# Mutational analysis of a minibinder against a Rhizobium AsnC family transcriptional regulator

Target sequence (possibly a single domain of the regulator): MKPIFVQLQCAPGRTYEVADAIYQTELVSELYSTSGEYDLLLKVYIKDEQDIGIFINDNIAKIPGIVRSLTTLTFQAF

Starting minibinder, 73 residues: RRFLNVEILSLEEEEDVIIVEFVAIFDDGELRGRARFYDDGWALLSAENPWKTIREAEEVFEDVREQVLELLQ

This is the structural model for those sequences.
Amino acid sequence: MKPIFVQLQCAPGRTYEVADAIYQTELVSELYSTSGEYDLLLKVYIKDEQDIGIFINDNIAKIPGIVRSLTTLTFQAF
Amino acid sequence: RRFLNVEILSLEEEEDVIIVEFVAIFDDGELRGRARFYDDGWALLSAENPWKTIREAEEVFEDVREQVLELLQ
Repeated sequence: MKPIFVQLQCAPGRTYEVADAIYQTELVSELYSTSGEYDLLLKVYIKDEQDIGIFINDNIAKIPGIVRSLTTLTFQAF
Repeated sequence: RRFLNVEILSLEEEEDVIIVEFVAIFDDGELRGRARFYDDGWALLSAENPWKTIREAEEVFEDVREQVLELLQ
């Protein structure tokens, strides 16, 4: 398993609604409120063979109030 | 889908980070992303369009890293 990070931009006034829906999925390891271009930060553990796009579409992107998302993976480059 | 190669769009060198914009090219389309390489050896690979798998993201990252190293010689 490897962690991925997903940042969500929420529609105005809907950040708490979106956060609550994500929390209720019980699929994310950590959930944070953030400032700046994005409103929420998710830490999610993904199996090596799991389709990340399908995971996000099925569990995250369908939640009303999400405007856009950014998925980030971490690497040890050197 | 099948990953083909990366094309670097821009590379910006700052004091403690290298910021790279790139396009990952597949046999059925393209994925635009950003990579950040930090002095401590960690890197981030980000995109709005999700990667299919961790393995695919690793392949893209390795190509980005190799091309960046060549540019910094």

The site centered on a strand near the target's C-terminus, from Arg68 to Gln76. The binder's fourth strand paired with it through backbone hydrogen bonds. The binder loop that followed reached target Asp51, Ile52 and Gly53, and the binder's first helix ran from target Lys2 and Ile46 across Phe75 to Ala77 and Phe78.

All structures and outcomes here were predicted by a computational model, and none was tested experimentally. Each mutant was made from, and compared with, the running best, which was initially the starting design.

## 1. Leucine 45 to asparagine

Binder Leu45, in the fourth strand, hydrogen bonded through its backbone to target Leu73 and rested against target Phe75. Changing it to asparagine was predicted to be severely damaging. Asn45 kept both contacts, and binder Ser46 added packing against target Thr72, so lost contacts did not explain the result. A polar amide was probably a poor substitute for a hydrocarbon beside the aromatic ring.

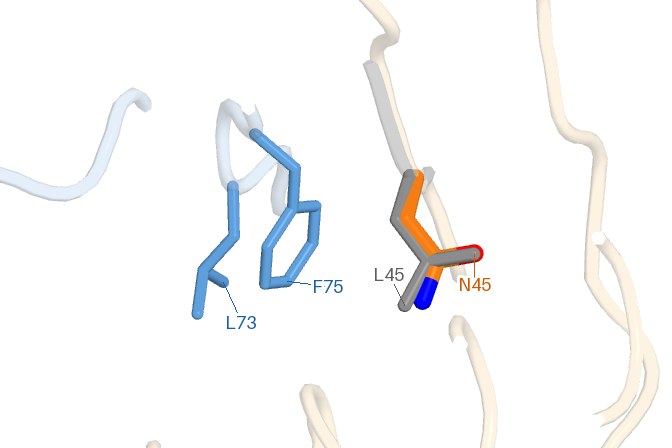
Binder leucine 45 (gray) to asparagine (orange), with target Leu73 and Phe75 in blue. Only one of the repeated predictions is pictured each time, with dashes for its possible hydrogen bonds; a bond that most other predictions lack is treated as absent in the text.

## 2. Arginine 65 to leucine

In the binder's first helix, Arg65 lay against target Ala77. Its mutation to leucine was predicted to destabilize the complex greatly, and the mutant could not be placed on the target with confidence. Arginine's length and polar tip may have suited the exposed end of the target chain better than a short, nonpolar side chain.

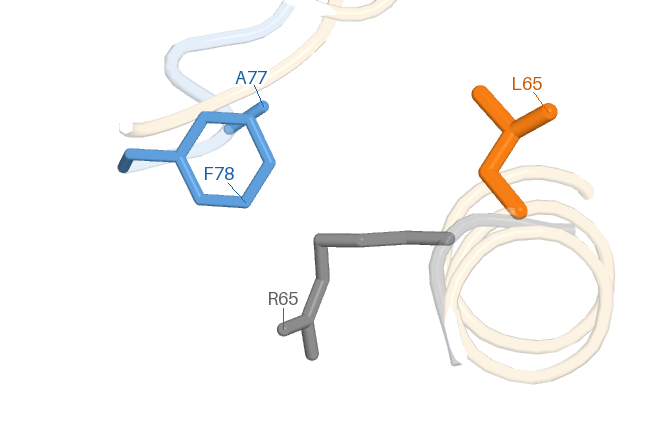
Binder arginine 65 to leucine, overlaid on the earlier design's pose, with target Ala77 and Phe78.

## 3. Leucine 45 to tyrosine and lysine 52 to leucine

This mutant altered binder Leu45, which met target Leu73 and Phe75, and binder Lys52, a loop residue with a salt bridge to target Asp51 and a backbone hydrogen bond to target Ile52. Predicted binding was weaker. Tyr45 preserved the leucine's contacts, while Leu52 kept only the backbone bond, and binder Pro50 and Trp51 rearranged around target Gly53. Losing the charge pair may have contributed, as may the bulk of the tyrosine.

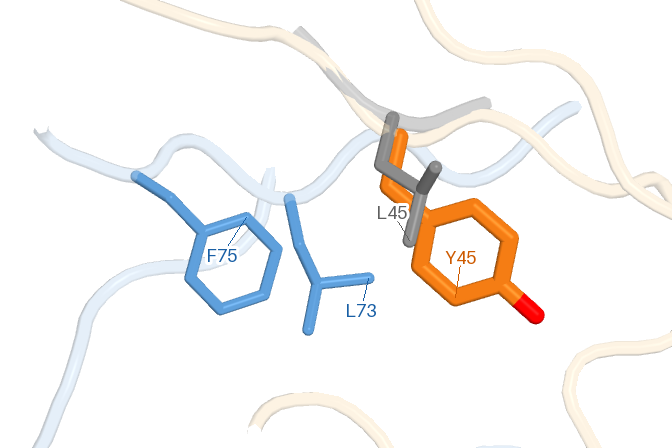
Binder leucine 45 to tyrosine, beside target Leu73 and Phe75.

## 4. Glycine 41 to valine

Binder Gly41, early in the fourth strand, formed backbone hydrogen bonds with target Ala77 and Phe78. With valine there, predicted binding was far weaker, and no reliable bound arrangement emerged. The position may have needed glycine's small size or its freedom to adopt backbone angles that valine disfavors.

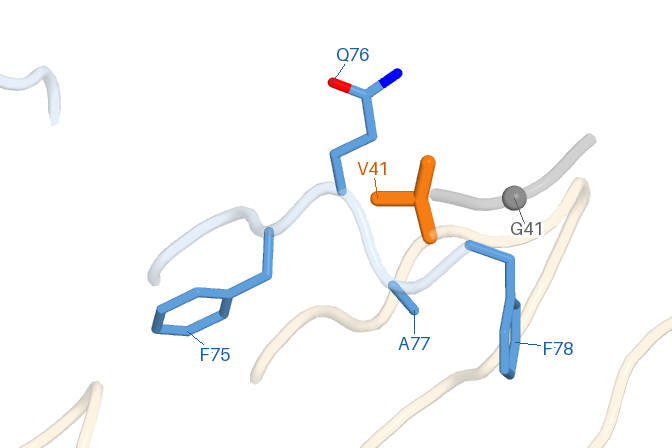
Binder glycine 41 to valine, superimposed on the earlier design's pose, with target Phe75 through Phe78.

## 5. Phenylalanine 61 to asparagine

Asparagine replaced binder Phe61, which projected from the helix onto target Phe75 and Ala77. The mutation was predicted to be highly damaging and left the binder's placement uncertain. A small polar side chain presumably could not cover this hydrophobic patch as the ring had, and asparagine's low helix propensity may have added to the cost.

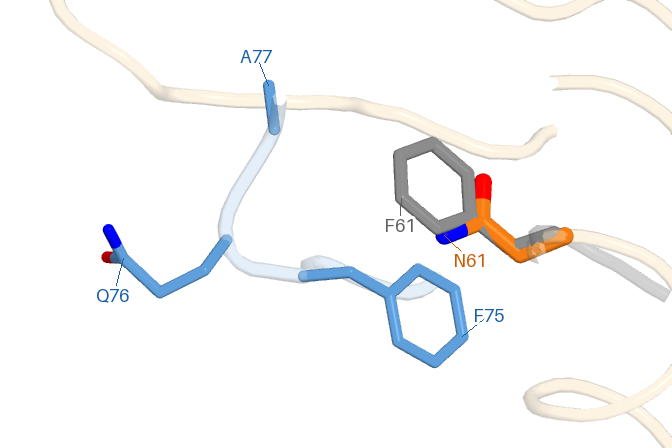
Binder phenylalanine 61 to asparagine, near target Phe75, Gln76 and Ala77.

## 6. Alanine 47 to glutamate and isoleucine 54 to glutamine

Binder Ala47 ended the fourth strand and paired with the backbone of target Thr71, while binder Ile54, in the helix, contacted target Lys2 and Ile46. Together, their mutations were predicted to destabilize the complex severely. The modeled complex was too uncertain to assign new contacts. Both mutations put polar groups in place of nonpolar ones, and either could have been costly to bury.

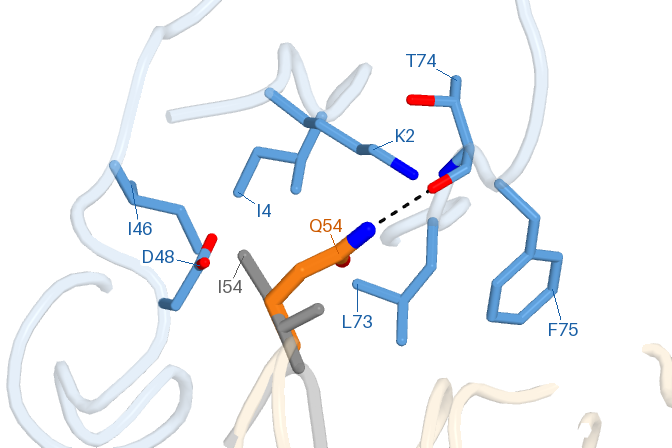
Binder isoleucine 54 to glutamine, among target residues including Lys2, Ile46, Leu73 and Phe75.

## 7. Leucine 45 to asparagine and glutamate 48 to aspartate

Binder Leu45, next to target Phe75, was mutated along with binder Glu48, a loop residue that formed a salt bridge with target Arg68. Predicted binding was much weaker, with no dependable binding mode. Asn45 had been very unfavorable alone in mutant 1, so any further cost of shortening the acidic side chain remained unclear.

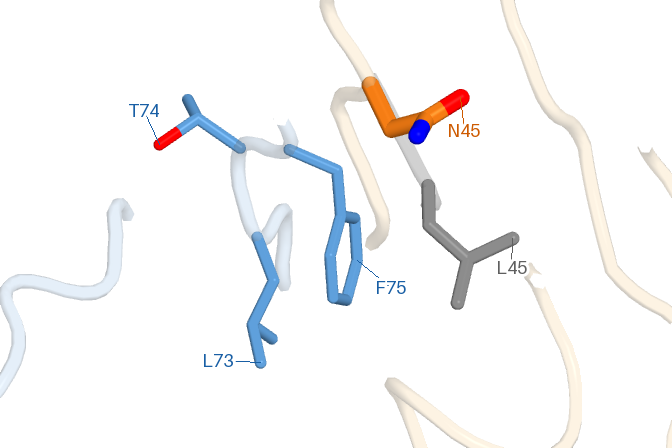
Binder leucine 45 to asparagine, overlaid on the earlier design's pose, with target Leu73, Thr74 and Phe75.

## 8. Alanine 43 to serine and alanine 47 to histidine

Binder Ala43 and Ala47 belonged to the strand pairing, bonding to the backbones of target Phe75 and Thr71, respectively. The double mutation was predicted to be very damaging, and the binder's position on the target was unresolved. A hydroxyl near the target's phenylalanine or a bulky ring at the strand's end could have disturbed the pairing, but the effects were not separated.

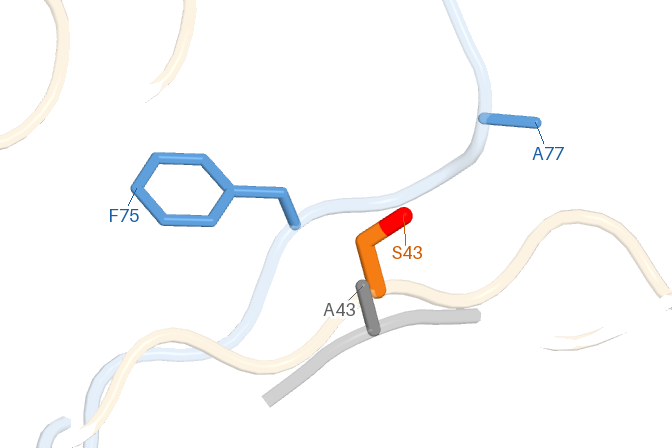
Binder alanine 43 to serine, beside target Phe75 and Ala77.

## 9. Alanine 47 to serine and isoleucine 54 to tyrosine

The mutations fell on binder Ala47, the backbone partner of target Thr71, and binder Ile54, which touched target Lys2 and Ile46. The pair was predicted to be advantageous, and this mutant became the running best.

Ser47 retained the backbone bond. Tyr54 lay against target Lys2, Leu73 and Phe75 and hydrogen bonded to the backbone of target Pro3 and Thr74. Binder Ser46 and Trp51 also gained packing against target Thr72 and Thr71, respectively. Tyrosine plausibly suited this spot by offering a ring to the hydrophobic side chains and a hydroxyl to the backbone, although neither mutation was tested alone.

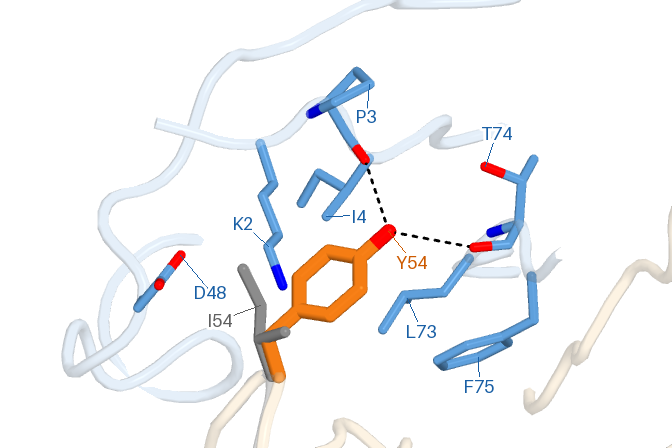
Binder isoleucine 54 to tyrosine, among target residues including Lys2, Pro3, Leu73, Thr74 and Phe75.

## 10. Glutamate 48 to tyrosine

In the new running best, binder Glu48 formed a salt bridge with target Arg68, hydrogen bonded to target Tyr38 and leaned on target Leu70. Tyrosine at this position was predicted to destabilize the complex markedly. Of those contacts only the one with Leu70 survived, and binder Trp51 lost its packing against target Thr71. The neutral ring apparently could not replace the carboxylate's polar interactions.

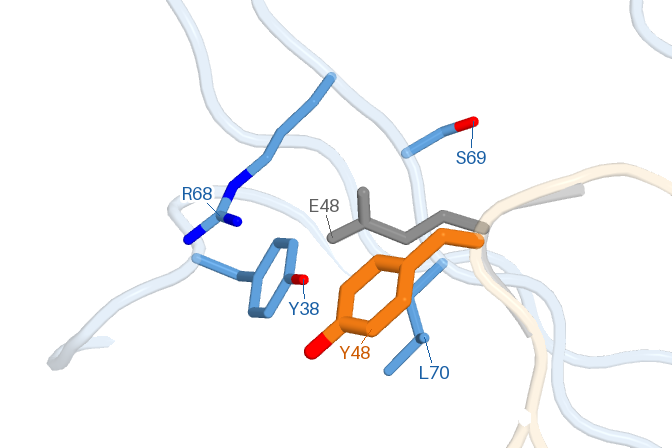
Binder glutamate 48 to tyrosine, with target Tyr38, Arg68, Ser69 and Leu70.

## 11. Leucine 44 to alanine

Binder Leu44 lay across target Thr72 and Thr74 in the paired strands. Trimming it to alanine was predicted to be tolerated, and the running best was kept. Ala44 only grazed target Thr72 and Leu73, which suggested that the leucine's packing against the threonines had contributed little.

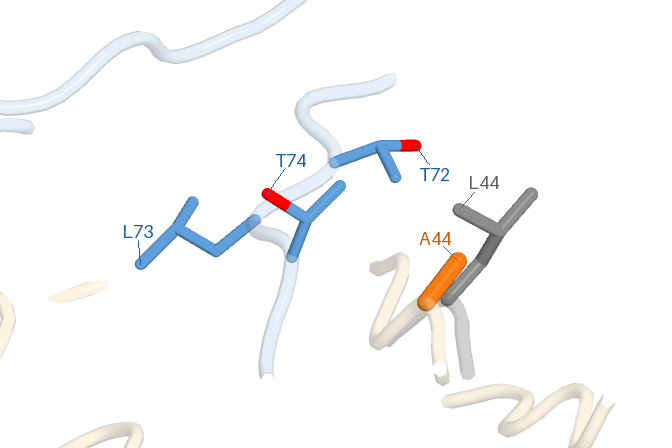
Binder leucine 44 to alanine, opposite target Thr72, Leu73 and Thr74.

## 12. Threonine 53 to serine

Binder Thr53, in the loop just before the helix, touched target Glu49. With serine, predicted binding was about the same, and the mutation was not carried forward. Ser53 made only glancing contact with target Asp48, Gln50 and Ile52. Binder Tyr54 gained packing against target Pro3, while binder Trp51 lost it against target Thr71. The threonine's methyl group seemed dispensable beside this largely polar target loop.

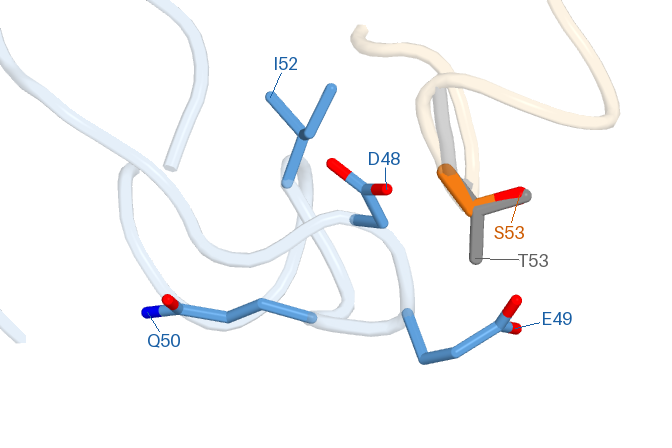
Binder threonine 53 to serine, near target Asp48, Glu49, Gln50 and Ile52.

## 13. Leucine 45 to tyrosine

Binder Leu45, still paired with target Leu73 and set against target Phe75, was changed to tyrosine on its own. The mutation was predicted to be damaging. Both contacts persisted and so offered no direct explanation. As in mutant 3, the larger, more polar ring may have fitted beside the target's phenylalanine less well than leucine did.

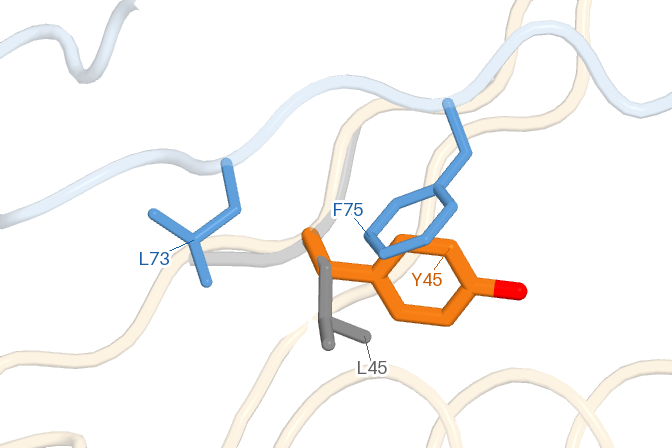
Binder leucine 45 to tyrosine, with target Leu73 and Phe75.

## 14. Threonine 53 to asparagine

Asparagine took the place of binder Thr53, the loop residue against target Glu49. The mutation was predicted to leave the stability of the complex essentially unchanged, so the running best stood. Asn53 maintained that contact. Among other shifts, binder Tyr54 gained a backbone hydrogen bond to target Asp48, whereas binder Trp51 lost its bond to target Gly53 and binder Lys52 its salt bridge to target Asp51. Gains and losses may have offset each other in an adaptable loop.

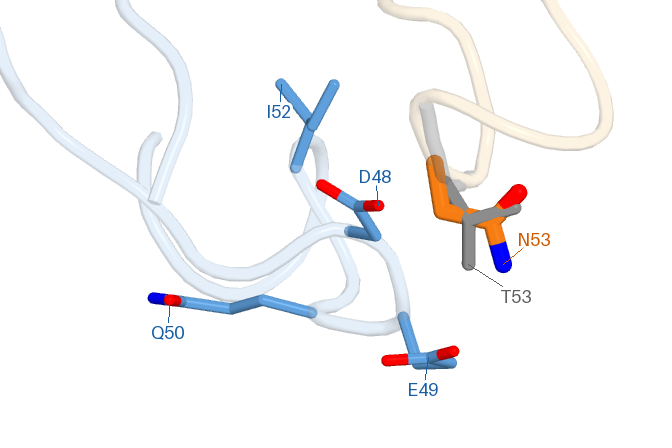
Binder threonine 53 to asparagine, near target Asp48, Glu49, Gln50 and Ile52.

## 15. Serine 47 to tyrosine and tryptophan 51 to tyrosine

Binder Ser47 paired with the backbone of target Thr71. Binder Trp51 touched that same threonine from the loop and made a backbone hydrogen bond to target Gly53. Placing tyrosine at both positions made predicted binding far weaker.

The backbone bonds remained, and Tyr47 now pressed against target Thr71 and Leu73, but Tyr51 lacked the tryptophan's packing. Binder Phe37 and Ser46 also lost packing against target Ala77 and Thr72, respectively. A large ring at binder position 47 may have crowded its neighbors and shifted the strands, though removing the tryptophan could also have been responsible.

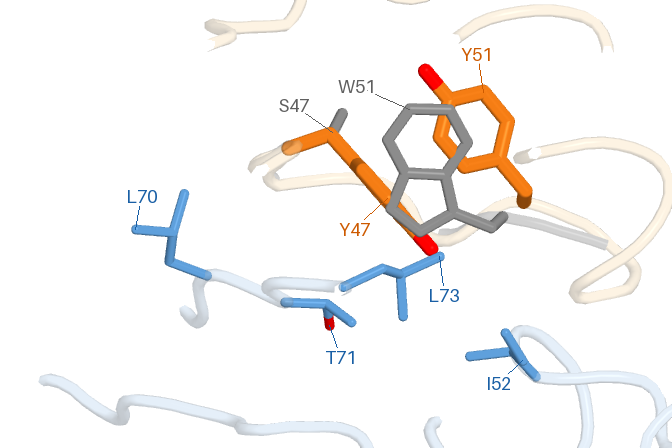
Binder tryptophan 51 to tyrosine and serine 47 to tyrosine, with target Ile52, Leu70, Thr71 and Leu73.

## 16. Leucine 45 to valine and glutamate 48 to tryptophan

This mutant changed binder Leu45, which contacted target Leu73 and Phe75, and binder Glu48, which engaged target Tyr38, Arg68 and Leu70. The combination was predicted to destabilize the complex. Val45 kept the leucine's contacts, and binder Trp51 gained one with target Ile52. Trp48 lost the salt bridge but retained the packing and the hydrogen bond to target Tyr38. That bond might explain a milder penalty than in mutant 10, although the valine confounded the comparison.

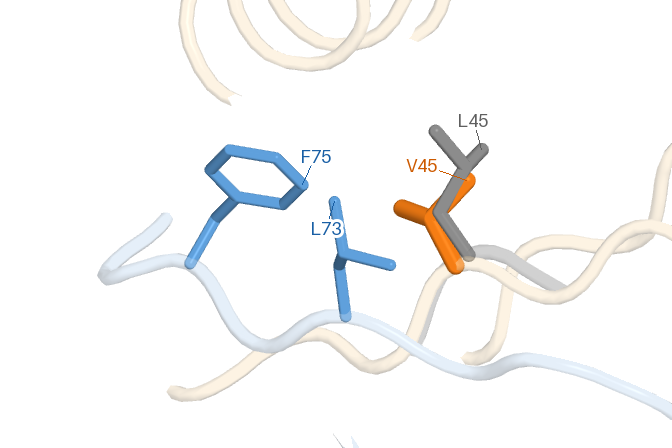
Binder leucine 45 to valine, beside target Leu73 and Phe75.

## 17. Tryptophan 42 to valine

Binder Trp42, in the fourth strand, rested against target Phe75 and Gln76. When it became valine, predicted binding was stronger, and the mutant was adopted as the running best. Val42 only brushed target Phe75 and Ala77, and binder Gly41 lost its backbone bond to target Phe78, so the contacts did not account for the gain. Valine's strong preference for β-strands may instead have steadied the pairing segment.

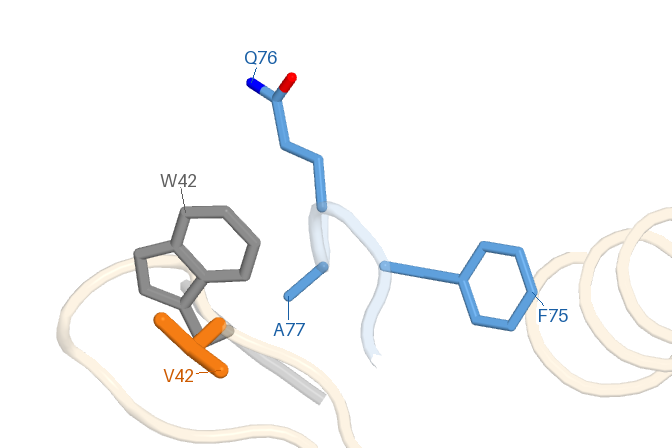
Binder tryptophan 42 to valine, near target Phe75, Gln76 and Ala77.

## 18. Alanine 43 to lysine and glutamate 48 to arginine

Binder Ala43 now nestled against target Phe75 and Ala77 in addition to making its backbone bond, and binder Glu48 still met target Tyr38, Arg68 and Leu70. Introducing the two basic residues was predicted to be severely damaging, and no trustworthy bound structure resulted. Lys43 may have forced a long, charged chain into a tight nonpolar space, and Arg48 may have repelled target Arg68. Either could have dominated.

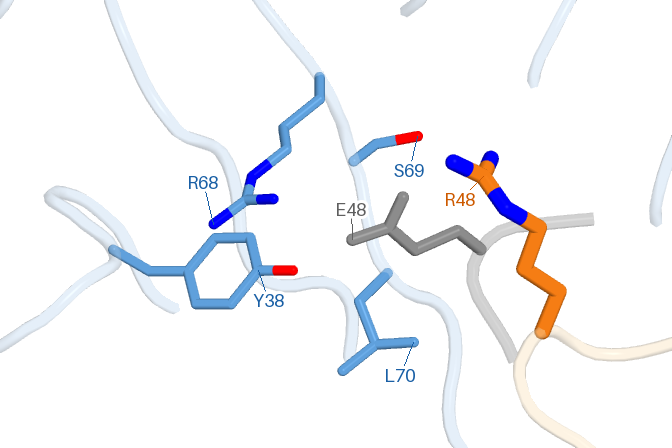
Binder glutamate 48 to arginine, with target Tyr38, Arg68, Ser69 and Leu70.

## 19. Glutamate 48 to aspartate and phenylalanine 61 to leucine

Smaller side chains replaced binder Glu48, the partner of target Tyr38, Arg68 and Leu70, and binder Phe61, which lay on target Phe75. The mutations were predicted to destabilize the complex greatly. Asp48 lost both polar interactions and merely skimmed target Ser69 and Leu70, suggesting that it had the charge but lacked the reach. Leu61 still touched target Phe75, but binder Phe37 and Gly41 lost their contacts with target Ala77. Changes at both ends of the interface may therefore have contributed.

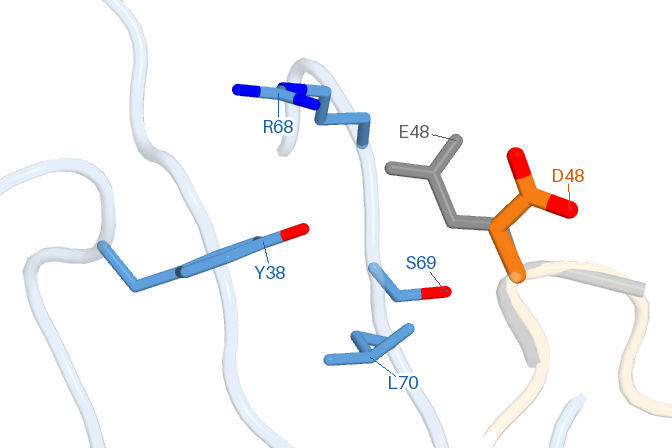
Binder glutamate 48 to aspartate, with target Tyr38, Arg68, Ser69 and Leu70.

## The final design and what the predictions favored

The overall best was mutant 17, which carried tryptophan 42 to valine, alanine 47 to serine and isoleucine 54 to tyrosine. Its predicted binding was stronger than that of the starting design, and its interface was modeled with moderate confidence.

Final sequence: RRFLNVEILSLEEEEDVIIVEFVAIFDDGELRGRARFYDDGVALLSSENPWKTYREAEEVFEDVREQVLELLQ

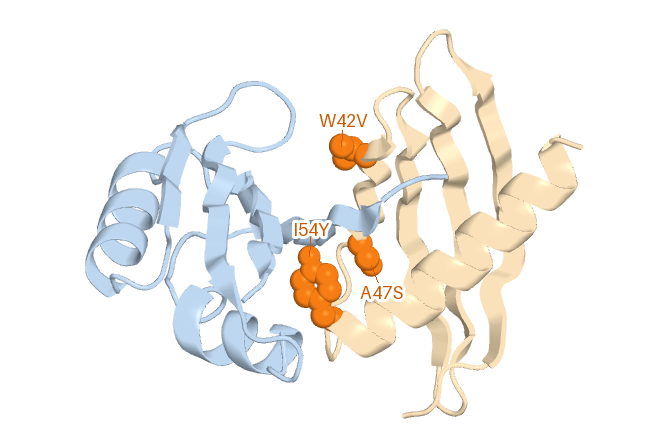
The final complex, with the target in pale blue, the binder in pale orange and side chains that differ from the start as orange spheres.

The predictions favored a binder strand, from Gly41 to Ser47, paired with the target's C-terminal segment, together with a largely hydrophobic cover for target Phe75. That cover included a small Ala43, an aliphatic Leu45 and the aromatic Phe61 and Tyr54, the last favored in combination with Ser47. At one end of the interface, binder Glu48 offered the charge and length to engage target Arg68 and Tyr38. At the other, the favored binder residues were Gly41 and the long, polar Arg65, which in the final design bonded to the backbone of target Gln76 and Ala77 and lay against target Phe78.

More contact was not always better: valine was preferred to tryptophan at binder position 42, alanine sufficed at 44, and position 53 accepted other small polar residues. The predictions argued against valine at binder position 41, asparagine or tyrosine at 45, tyrosine at 48, asparagine at 61 and leucine at 65. Less certainly, because the evidence came from double mutants, they also disfavored polar or charged residues at 43, side chains much larger than serine at 47, and the other replacements tried for Glu48.